# A Nanobody Against the Proline-Flanked Phenylalanine of a DUF2249 Domain

## The site and the starting complex

A phenylalanine flanked in sequence by two prolines marks the surface studied here. It belongs to a DUF2249 domain-containing protein from Pseudomonadota, and the binder is a nanobody. All structures and binding outcomes below were computed by models; none was measured in an experiment.

Target sequence: MEGSDEILVDARGLAAPEPLERVMDALDTLGPGQTIRLLLHREPFPLYELLAERGYAHATHEDVEGNYVILIRSSHDPTAPPARE

Starting nanobody sequence: QVQLVESGGGLVQAGDSLRVSCAGSGFISNIGIMGWFRQAPGKEREFVASIIFRDFTRYADSVRGRFTISRDNAESMMYLQMNSLKPEDTAVYYCAARKDHFGRLDDPESYDYWGQGTQVTVSS

Structure prediction before any mutation:
Amino acid sequence: MEGSDEILVDARGLAAPEPLERVMDALDTLGPGQTIRLLLHREPFPLYELLAERGYAHATHEDVEGNYVILIRSSHDPTAPPARE
Amino acid sequence: QVQLVESGGGLVQAGDSLRVSCAGSGFISNIGIMGWFRQAPGKEREFVASIIFRDFTRYADSVRGRFTISRDNAESMMYLQMNSLKPEDTAVYYCAARKDHFGRLDDPESYDYWGQGTQVTVSS
């Protein structure tokens, strides 16, 4: 169920500014009940400030390979899955 | 390889407005994050404002509501509009740019390219 409502953005290894551009594009398409799954090699602190200002919540964890997985959803969508599990 | 040049500084009275500009050259169009810092005599360089692309902006608390950062990527320009200037705004203003999208916006060590600075003096 959760996988069908996910938008995958794998930006690992991409040179600036492409990771931010791809996340911004995905945010434009994010609808009710959807979550963006963002993959990066480093924690993206500037993105967190941008997300909060634009009404998005995020939850971040590291996978077993050391990648950062950032789950992003609208803060104002009570039907969306929690960004943090 | 990226070069930044500030202009538009000067001497103004408290309460006045002033706009400083930052012209970029080199690979500036690939830069997603730029900012303004300032340094007053005897003080450390401090964060003023930052912008991601043309949209998201962040301001130091001391300038929020008075200063506006903006950017024109097509012309490789960044601006800082400073309204309601105060004597404590007196400083050399530096524009800065960074390739790193991971370090915090207000950390000067996360910025790779710096201009030479432009003096802004606000007399009381």

Residues are numbered sequentially along each chain shown, not by an antibody numbering scheme.

The phenylalanine is target F45, between P44 and P46. Around it the target offered two kinds of surface. One was nonpolar: P17, L20, M24, P46 and L50. The other was charged: R42 on the loop before F45, and E49, E53 and R54 on helices.

In the starting model, the nanobody met this surface with all three of its variable loops, the CDRs. From CDR1, I33 lay against L20 and P46. From CDR2, I52, F53 and F56 covered nonpolar ground, while D55 and R58 formed salt bridges (contacts between opposite charges) with target R54 and E49. From CDR3, D100 paired with R42, H101 sat on A16, P17 and L20, and F102 lay along the loop before F45, its backbone hydrogen-bonded to the backbone of F45. R104 rested on F45 and L105 on P46. This complex was the first baseline.

## Charge pairs at E49 and R42

The first mutant carried R58K in CDR2. In the baseline, R58 lay against target E49 and formed a salt bridge with it. The predicted effect of R58K was neutral for binding, so the baseline stood. K58 kept both the contact and the salt bridge, probably because lysine carries the same positive charge as arginine.

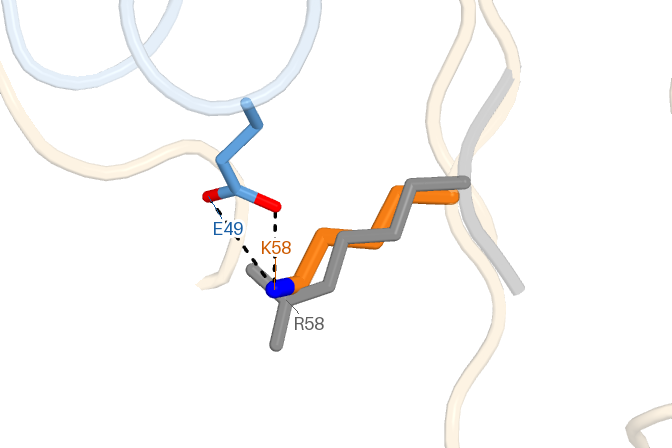
Close-up of R58K, with the old side chain in gray, the new one in orange and target residue E49 in blue. Throughout, dashed lines are the polar contacts of just the one model drawn; only those that persist from model to model count as bonds in the text.

The next mutant combined I52R and F56I in CDR2 with R98K in CDR3. I52 had touched P46 and L50, F56 had covered E49, L50 and E53, and R98 had only grazed P46. Together, the mutations likely made a much looser binder than the baseline, according to the prediction, and they were dropped. The model could not place this mutant reliably, so there were no new contacts to read. A charged arginine in place of isoleucine beside nonpolar P46 and L50 may have contributed, but the mutations were not tested apart.

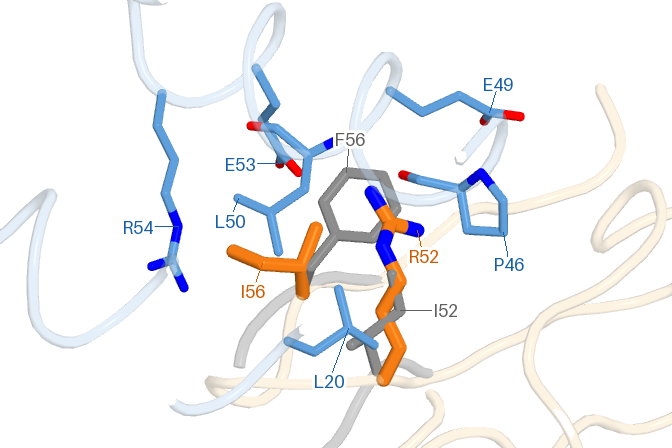
Close-up of I52R and F56I, laid onto the earlier design's pose, with target residues including P46, E49, L50 and E53.

D100Y came next, alone. D100 in CDR3 had formed a salt bridge with target R42. The prediction for D100Y was a much worse binder, and the baseline was kept. No dependable pose emerged. The likely reason is charge: tyrosine is neutral and cannot replace the negative partner that aspartate gave R42.

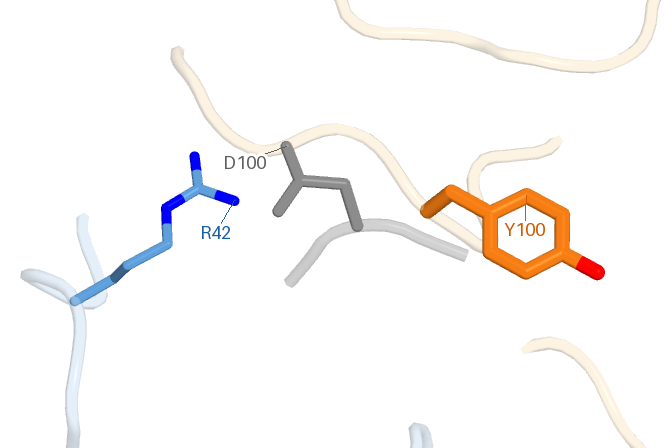
Close-up of D100Y, laid onto the earlier design's pose, with target residue R42.

## From the R54 edge to P46

D55E altered the CDR2 residue whose salt bridge reached target R54. The D55E mutant was predicted to bind the target about as well as the baseline, which remained in place. E55 held the salt bridge and also touched M24. Glutamate has the same negative charge on a slightly longer side chain, which probably explains why the pairing survived.

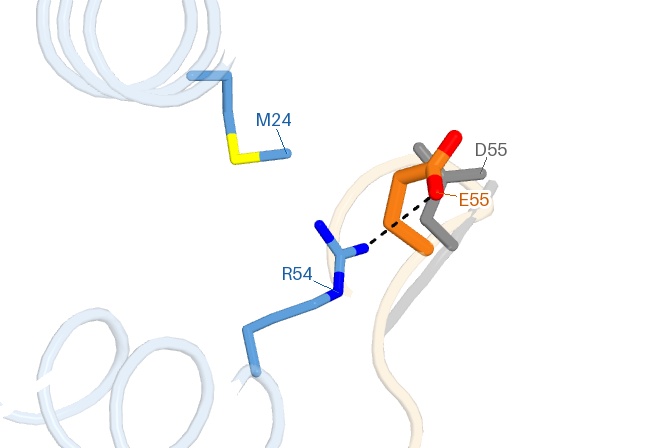
Close-up of D55E, with target residues M24 and R54.

The following mutant joined I33V in CDR1, D55P in CDR2 and R104P in CDR3. I33 had touched L20 and P46, D55 had paired with R54, and R104 had rested on F45. As modeled, this combination appeared to impair binding to the target, and it was not carried forward. V33 had no lasting contact with the target, while P55 touched M24, L50 and R54 without a salt bridge. P104 still met F45. Nearby, F56 left E49 and E53 for L20, M24 and L47, and I52 lost L50. The loss of charge at position 55 may have mattered, but the trial cannot separate it from the other changes.

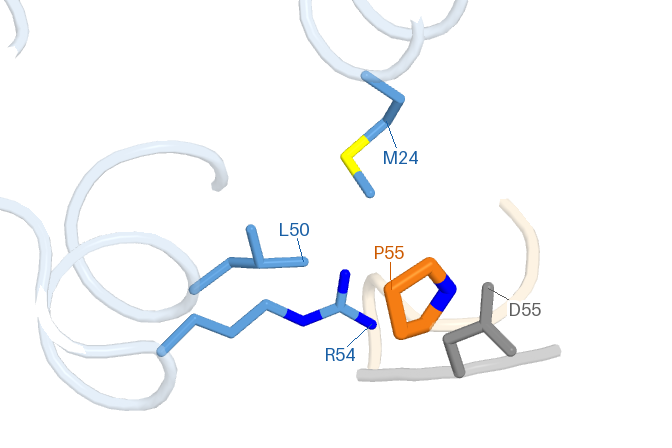
Close-up of D55P, with target residues M24, L50 and R54.

I52M then changed the CDR2 residue seated on P46 and L50. Placed in the baseline, I52M was predicted to shift binding favorably, and the mutant became the new baseline. M52 kept both contacts. Its neighbor F53 gained M24, and the binder's R54 gained M24 and a salt bridge with target D25. Methionine is nonpolar like isoleucine but longer and more flexible, which may have suited this patch.

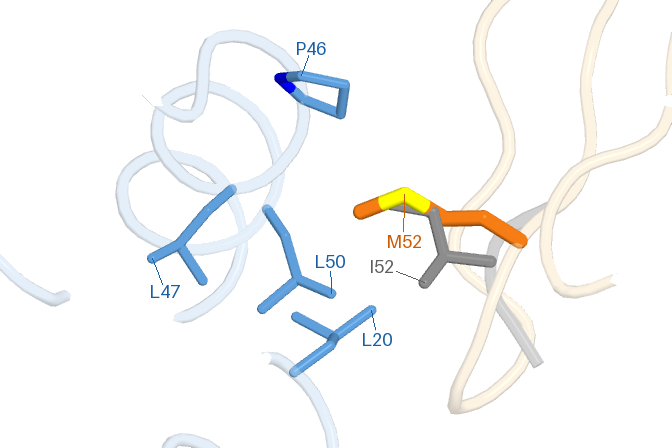
Close-up of I52M, with target residues L20, P46, L47 and L50.

With M52 in place, the next mutant combined I33W in CDR1, M52F in CDR2 and L105I in CDR3. I33 now touched only P46, M52 covered P46 and L50, and L105 also lay on P46. The predicted effect was strongly unfavorable for binding, and M52 stayed. The model gave no trustworthy arrangement for the mutant. Two bulky aromatic rings near P46 may have been too much to accommodate, though L105I came with them and no single mutation can be blamed.

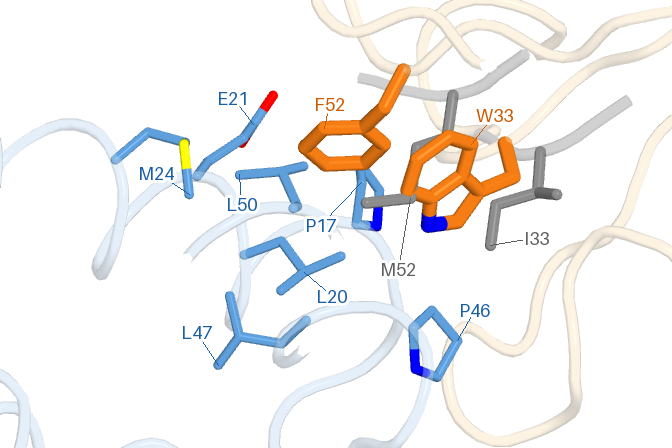
Close-up of I33W and M52F, with target residues including L20, M24, P46 and L50.

I33Y tested the CDR1 position by itself, again starting from the isoleucine on P46. It likely made a looser binder than the baseline, by the model's estimate, and was set aside. Y33 still touched P46, but M52 lost L50. The binder's R54 lost a salt bridge with target D28 and a hydrogen bond from its backbone to target R54. Tyrosine's greater size may have disturbed these neighbors.

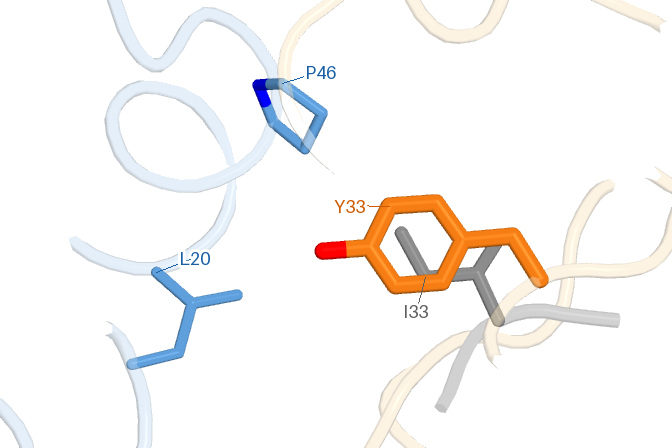
Close-up of I33Y, with target residues L20 and P46.

## The M24 side and the loop before F45

The next mutant changed R54S and F56V in CDR2 and R104L in CDR3. The binder's R54 had touched M24, formed salt bridges with D25 and D28, and made a backbone hydrogen bond to target R54. F56 had covered E49, L50 and E53, and R104 had rested on F45. The prediction was a much worse binder, and the baseline was unchanged. No credible pose was available. Serine and valine are both smaller than the residues they replaced, so lost coverage is a plausible cause, but the shares of the mutations are unknown.

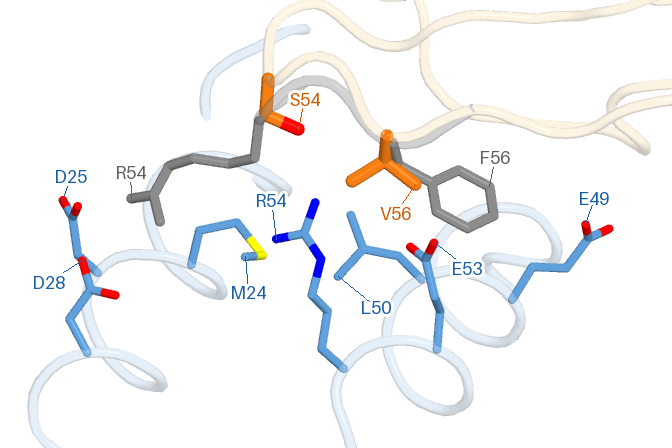
Close-up of R54S and F56V, laid onto the earlier design's pose, with target residues including M24, D25, D28, E49 and L50.

A run of CDR3 mutations followed: H101I, F102I and G103L. H101 had touched A16, P17 and L20. F102 had covered L40, R42, E43 and P44, with its backbone bonded to that of F45, and G103 had come only marginally near R42, F45 and P46. This mutant was predicted to bind the target much worse, so all three original residues stayed. Its placement was too uncertain to interpret. The loss of two aromatic side chains may have contributed, though G103L changed at the same time.

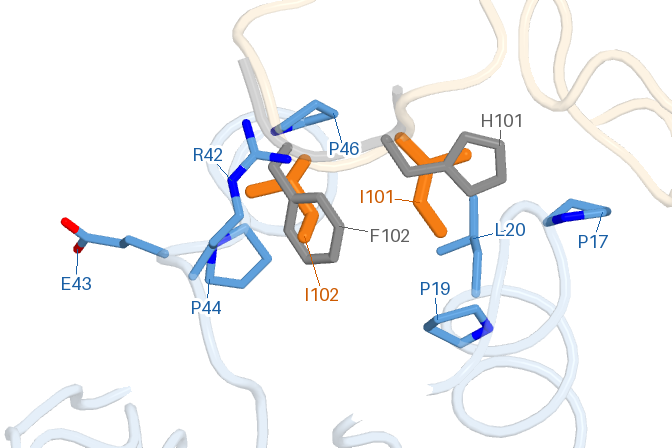
Close-up of H101I and F102I, with target residues including P17, L20, R42, P44 and P46.

The mutant after that paired R54Y in CDR2 with F102Y and G103S in CDR3. The three old residues had the contacts just described. As modeled, the combination appeared to enhance binding to the target, and all three mutations joined M52 in the baseline. Y54 gave up the salt bridges but touched L20 and M24 and kept the backbone hydrogen bond to target R54. Y102 held R42, P44 and the backbone bond to F45, while losing L40 and E43. S103 gained a hydrogen bond to R42. F53 gained P17 but lost E21 and M24, and H101 lost L20. An aromatic ring on nonpolar L20 and M24 may have helped, but the gain belongs to the set.

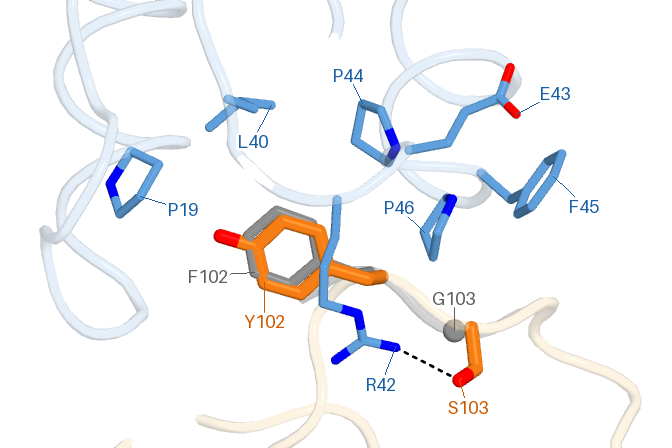
Close-up of F102Y and G103S, with target residues including L40, R42, P44 and F45.

## Aromatic contacts and R42

Y54R, Y102W and L105N were then combined. Y54 had lain on L20 and M24, Y102 on R42 and P44, and L105 on P46. Placed in the baseline, they were predicted to shift binding strongly in the unfavorable direction, and none was kept. R54 regained salt bridges with D25 and D28 but lost L20 and M24. W102 added P19 and L40, and N105 still touched P46. F53 gained E21 and M24, while S103 lost its hydrogen bond to R42. Polar asparagine on nonpolar P46 may be one cost, but the contacts do not single out a culprit.

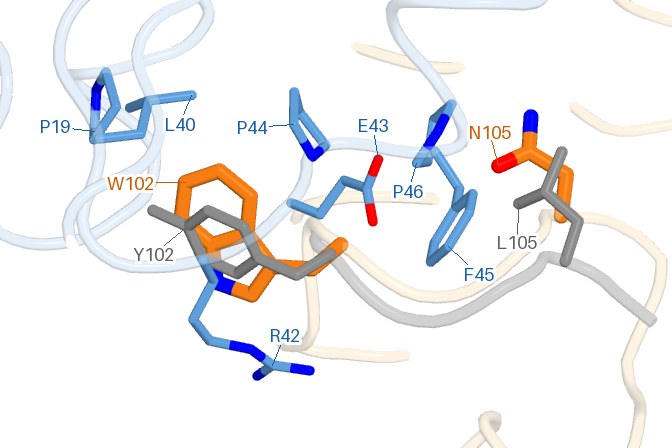
Close-up of Y102W and L105N, with target residues including P19, L40, R42, P44 and P46.

Another mutant brought together F53Y, Y54Q and S103Y. F53 had touched P17 and L20, Y54 had covered L20 and M24, and S103 had hydrogen-bonded to R42. The predicted effect was strongly unfavorable for binding, and the baseline held. Y53 met L20, E21 and M24, but Q54 was left only marginally near target R54, and Y103 made only slight contact around R42. Replacing the ring at position 54 with a polar side chain probably suited L20 and M24 poorly, though its share cannot be isolated.

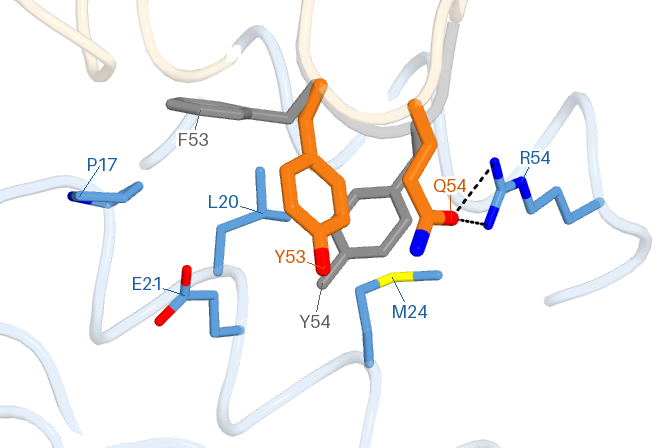
Close-up of F53Y and Y54Q, with target residues P17, L20, E21, M24 and R54.

Y102L changed one CDR3 residue, the tyrosine on R42 and P44. It likely made a looser binder than the baseline, on the model's prediction, and Y102 was retained. L102 kept the listed side-chain contacts and the backbone bond to F45, so the contacts do not explain the drop. Loss of the aromatic ring is a reasonable suspect.

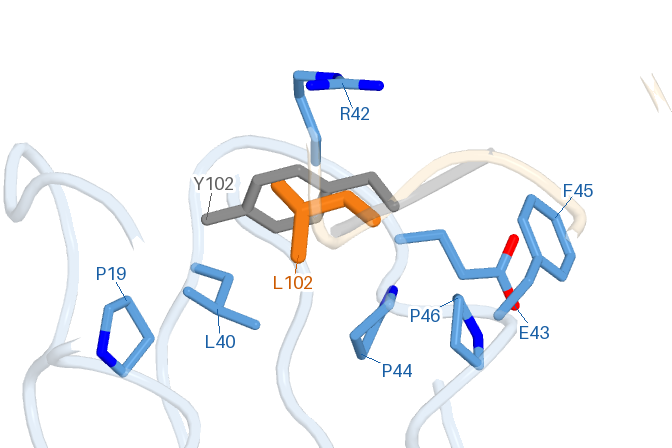
Close-up of Y102L, with target residues including L40, R42, P44 and F45.

S103K replaced the serine that hydrogen-bonded to R42. The prediction was no change in binding, and S103 stayed. K103 lost that bond and only skimmed R42, F45 and P46. The bond therefore appears to have added little on its own.

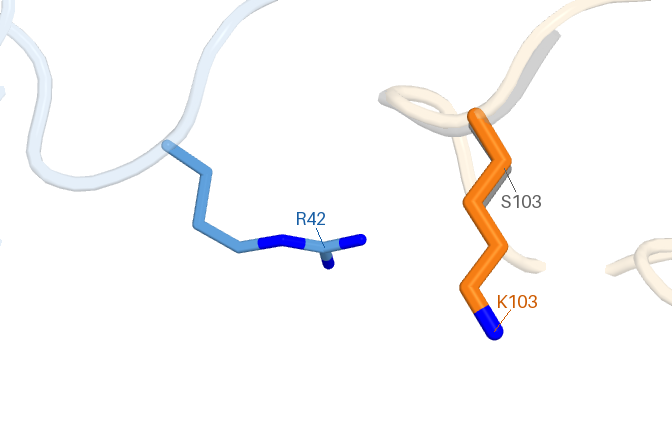
Close-up of S103K, with target residue R42.

## The P17 and L20 border and the outer positions

The next mutant joined I28T in CDR1, F53P in CDR2 and K99L in CDR3. I28 and K99 had no lasting contact with the target, while F53 touched P17 and L20. This mutant was predicted to bind the target better, and all three mutations entered the baseline. P53 kept L20 but lost P17, T28 remained without a steady contact, and L99 only brushed A16. The contacts do not explain the gain, which must be credited to the group.

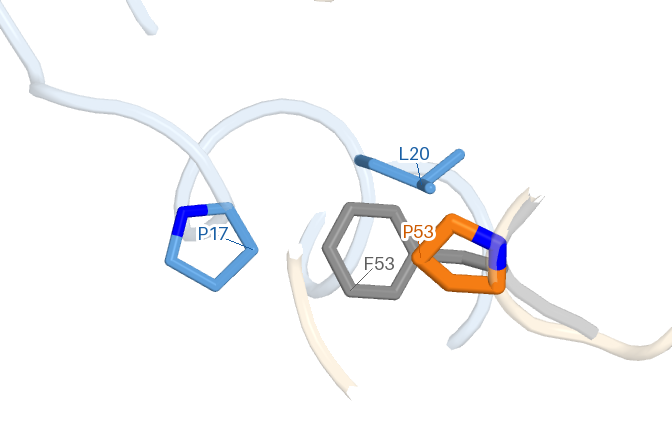
Close-up of F53P, with target residues P17 and L20.

I31D in CDR1, R58K in CDR2 and P108R in CDR3 were combined next. I31 had touched P17, R58 had paired with E49, and P108 had no steady contact. As modeled, the mutant appeared to leave binding unaffected, and the baseline did not change. D31 still touched P17, K58 kept its salt bridge with E49, and R108 remained free of the target. The preserved positive charge at position 58 again fits the result.

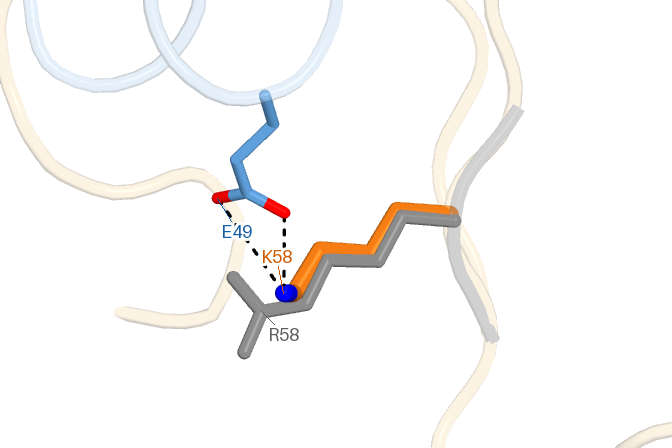
Close-up of R58K in the later baseline, with target residue E49.

R98L altered a CDR3 arginine that only grazed P46. Placed in the baseline, it was predicted to shift binding unfavorably, so R98 remained. L98 had no steady contact with the target. So slight a lost contact hardly explains the result; the removal of a positive charge may matter in a way the contacts do not show.

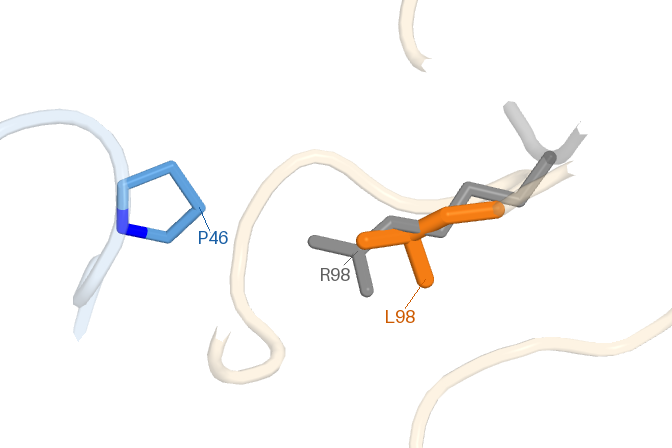
Close-up of R98L, with target residue P46.

The best design overall was therefore the baseline carrying I28T, I52M, F53P, R54Y, K99L, F102Y and G103S. It was predicted to bind far better than the starting nanobody, with a confidently modeled interface.

Final nanobody sequence: QVQLVESGGGLVQAGDSLRVSCAGSGFTSNIGIMGWFRQAPGKEREFVASIMPYDFTRYADSVRGRFTISRDNAESMMYLQMNSLKPEDTAVYYCAARLDHYSRLDDPESYDYWGQGTQVTVSS

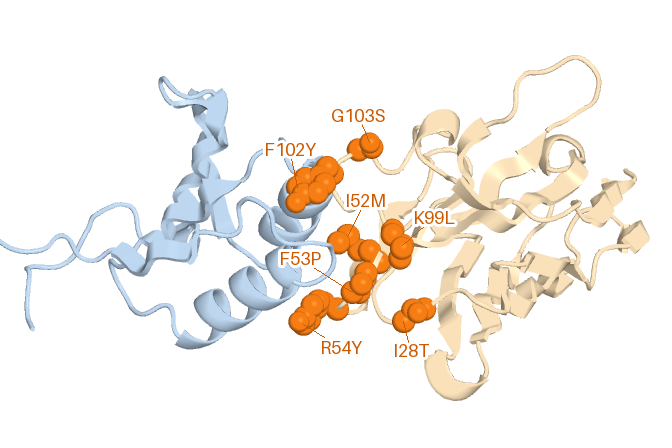
The whole final complex, with the target in pale blue, the binder in pale orange and the side chains that differ from the start as orange spheres.

## What this target wants from a binder

The predictions favor matching charge first. Target R42 wants a negative partner, and D100 is the clearest case: its replacement by neutral tyrosine, tested alone, was predicted to be very costly. Target E49 wants a positive charge at position 58, where arginine and lysine looked interchangeable. At position 55, aspartate and glutamate both served R54; proline appeared only in a weaker combination.

Around P46 and L50, the predictions favor a flexible, nonpolar side chain at position 52. Methionine improved on isoleucine by itself, whereas arginine and phenylalanine appeared only in much weaker combinations. Isoleucine is the safer choice at position 33, since tyrosine alone was predicted to weaken binding.

Beside L20 and M24, tyrosine at position 54 belonged to a favorable set, and the sets that replaced it fared badly. Along R42 and P44, an aromatic residue at position 102 is favored over leucine, but tryptophan came only in a poor combination, so a larger ring is no assured gain. Position 103 tolerated serine or lysine, and R98 is worth keeping despite its slight contact. Proline at position 53 is supported only as part of a group.

The main things to avoid are losing the negative charge opposite R42, placing a charge against the nonpolar P46 and L50 patch, and crowding P46 with bulky rings. The last two cautions are more tentative, because much of their evidence comes from mutations made together. A longer contact list alone is also a poor guide: some mutants kept or gained contacts and were still predicted to bind worse.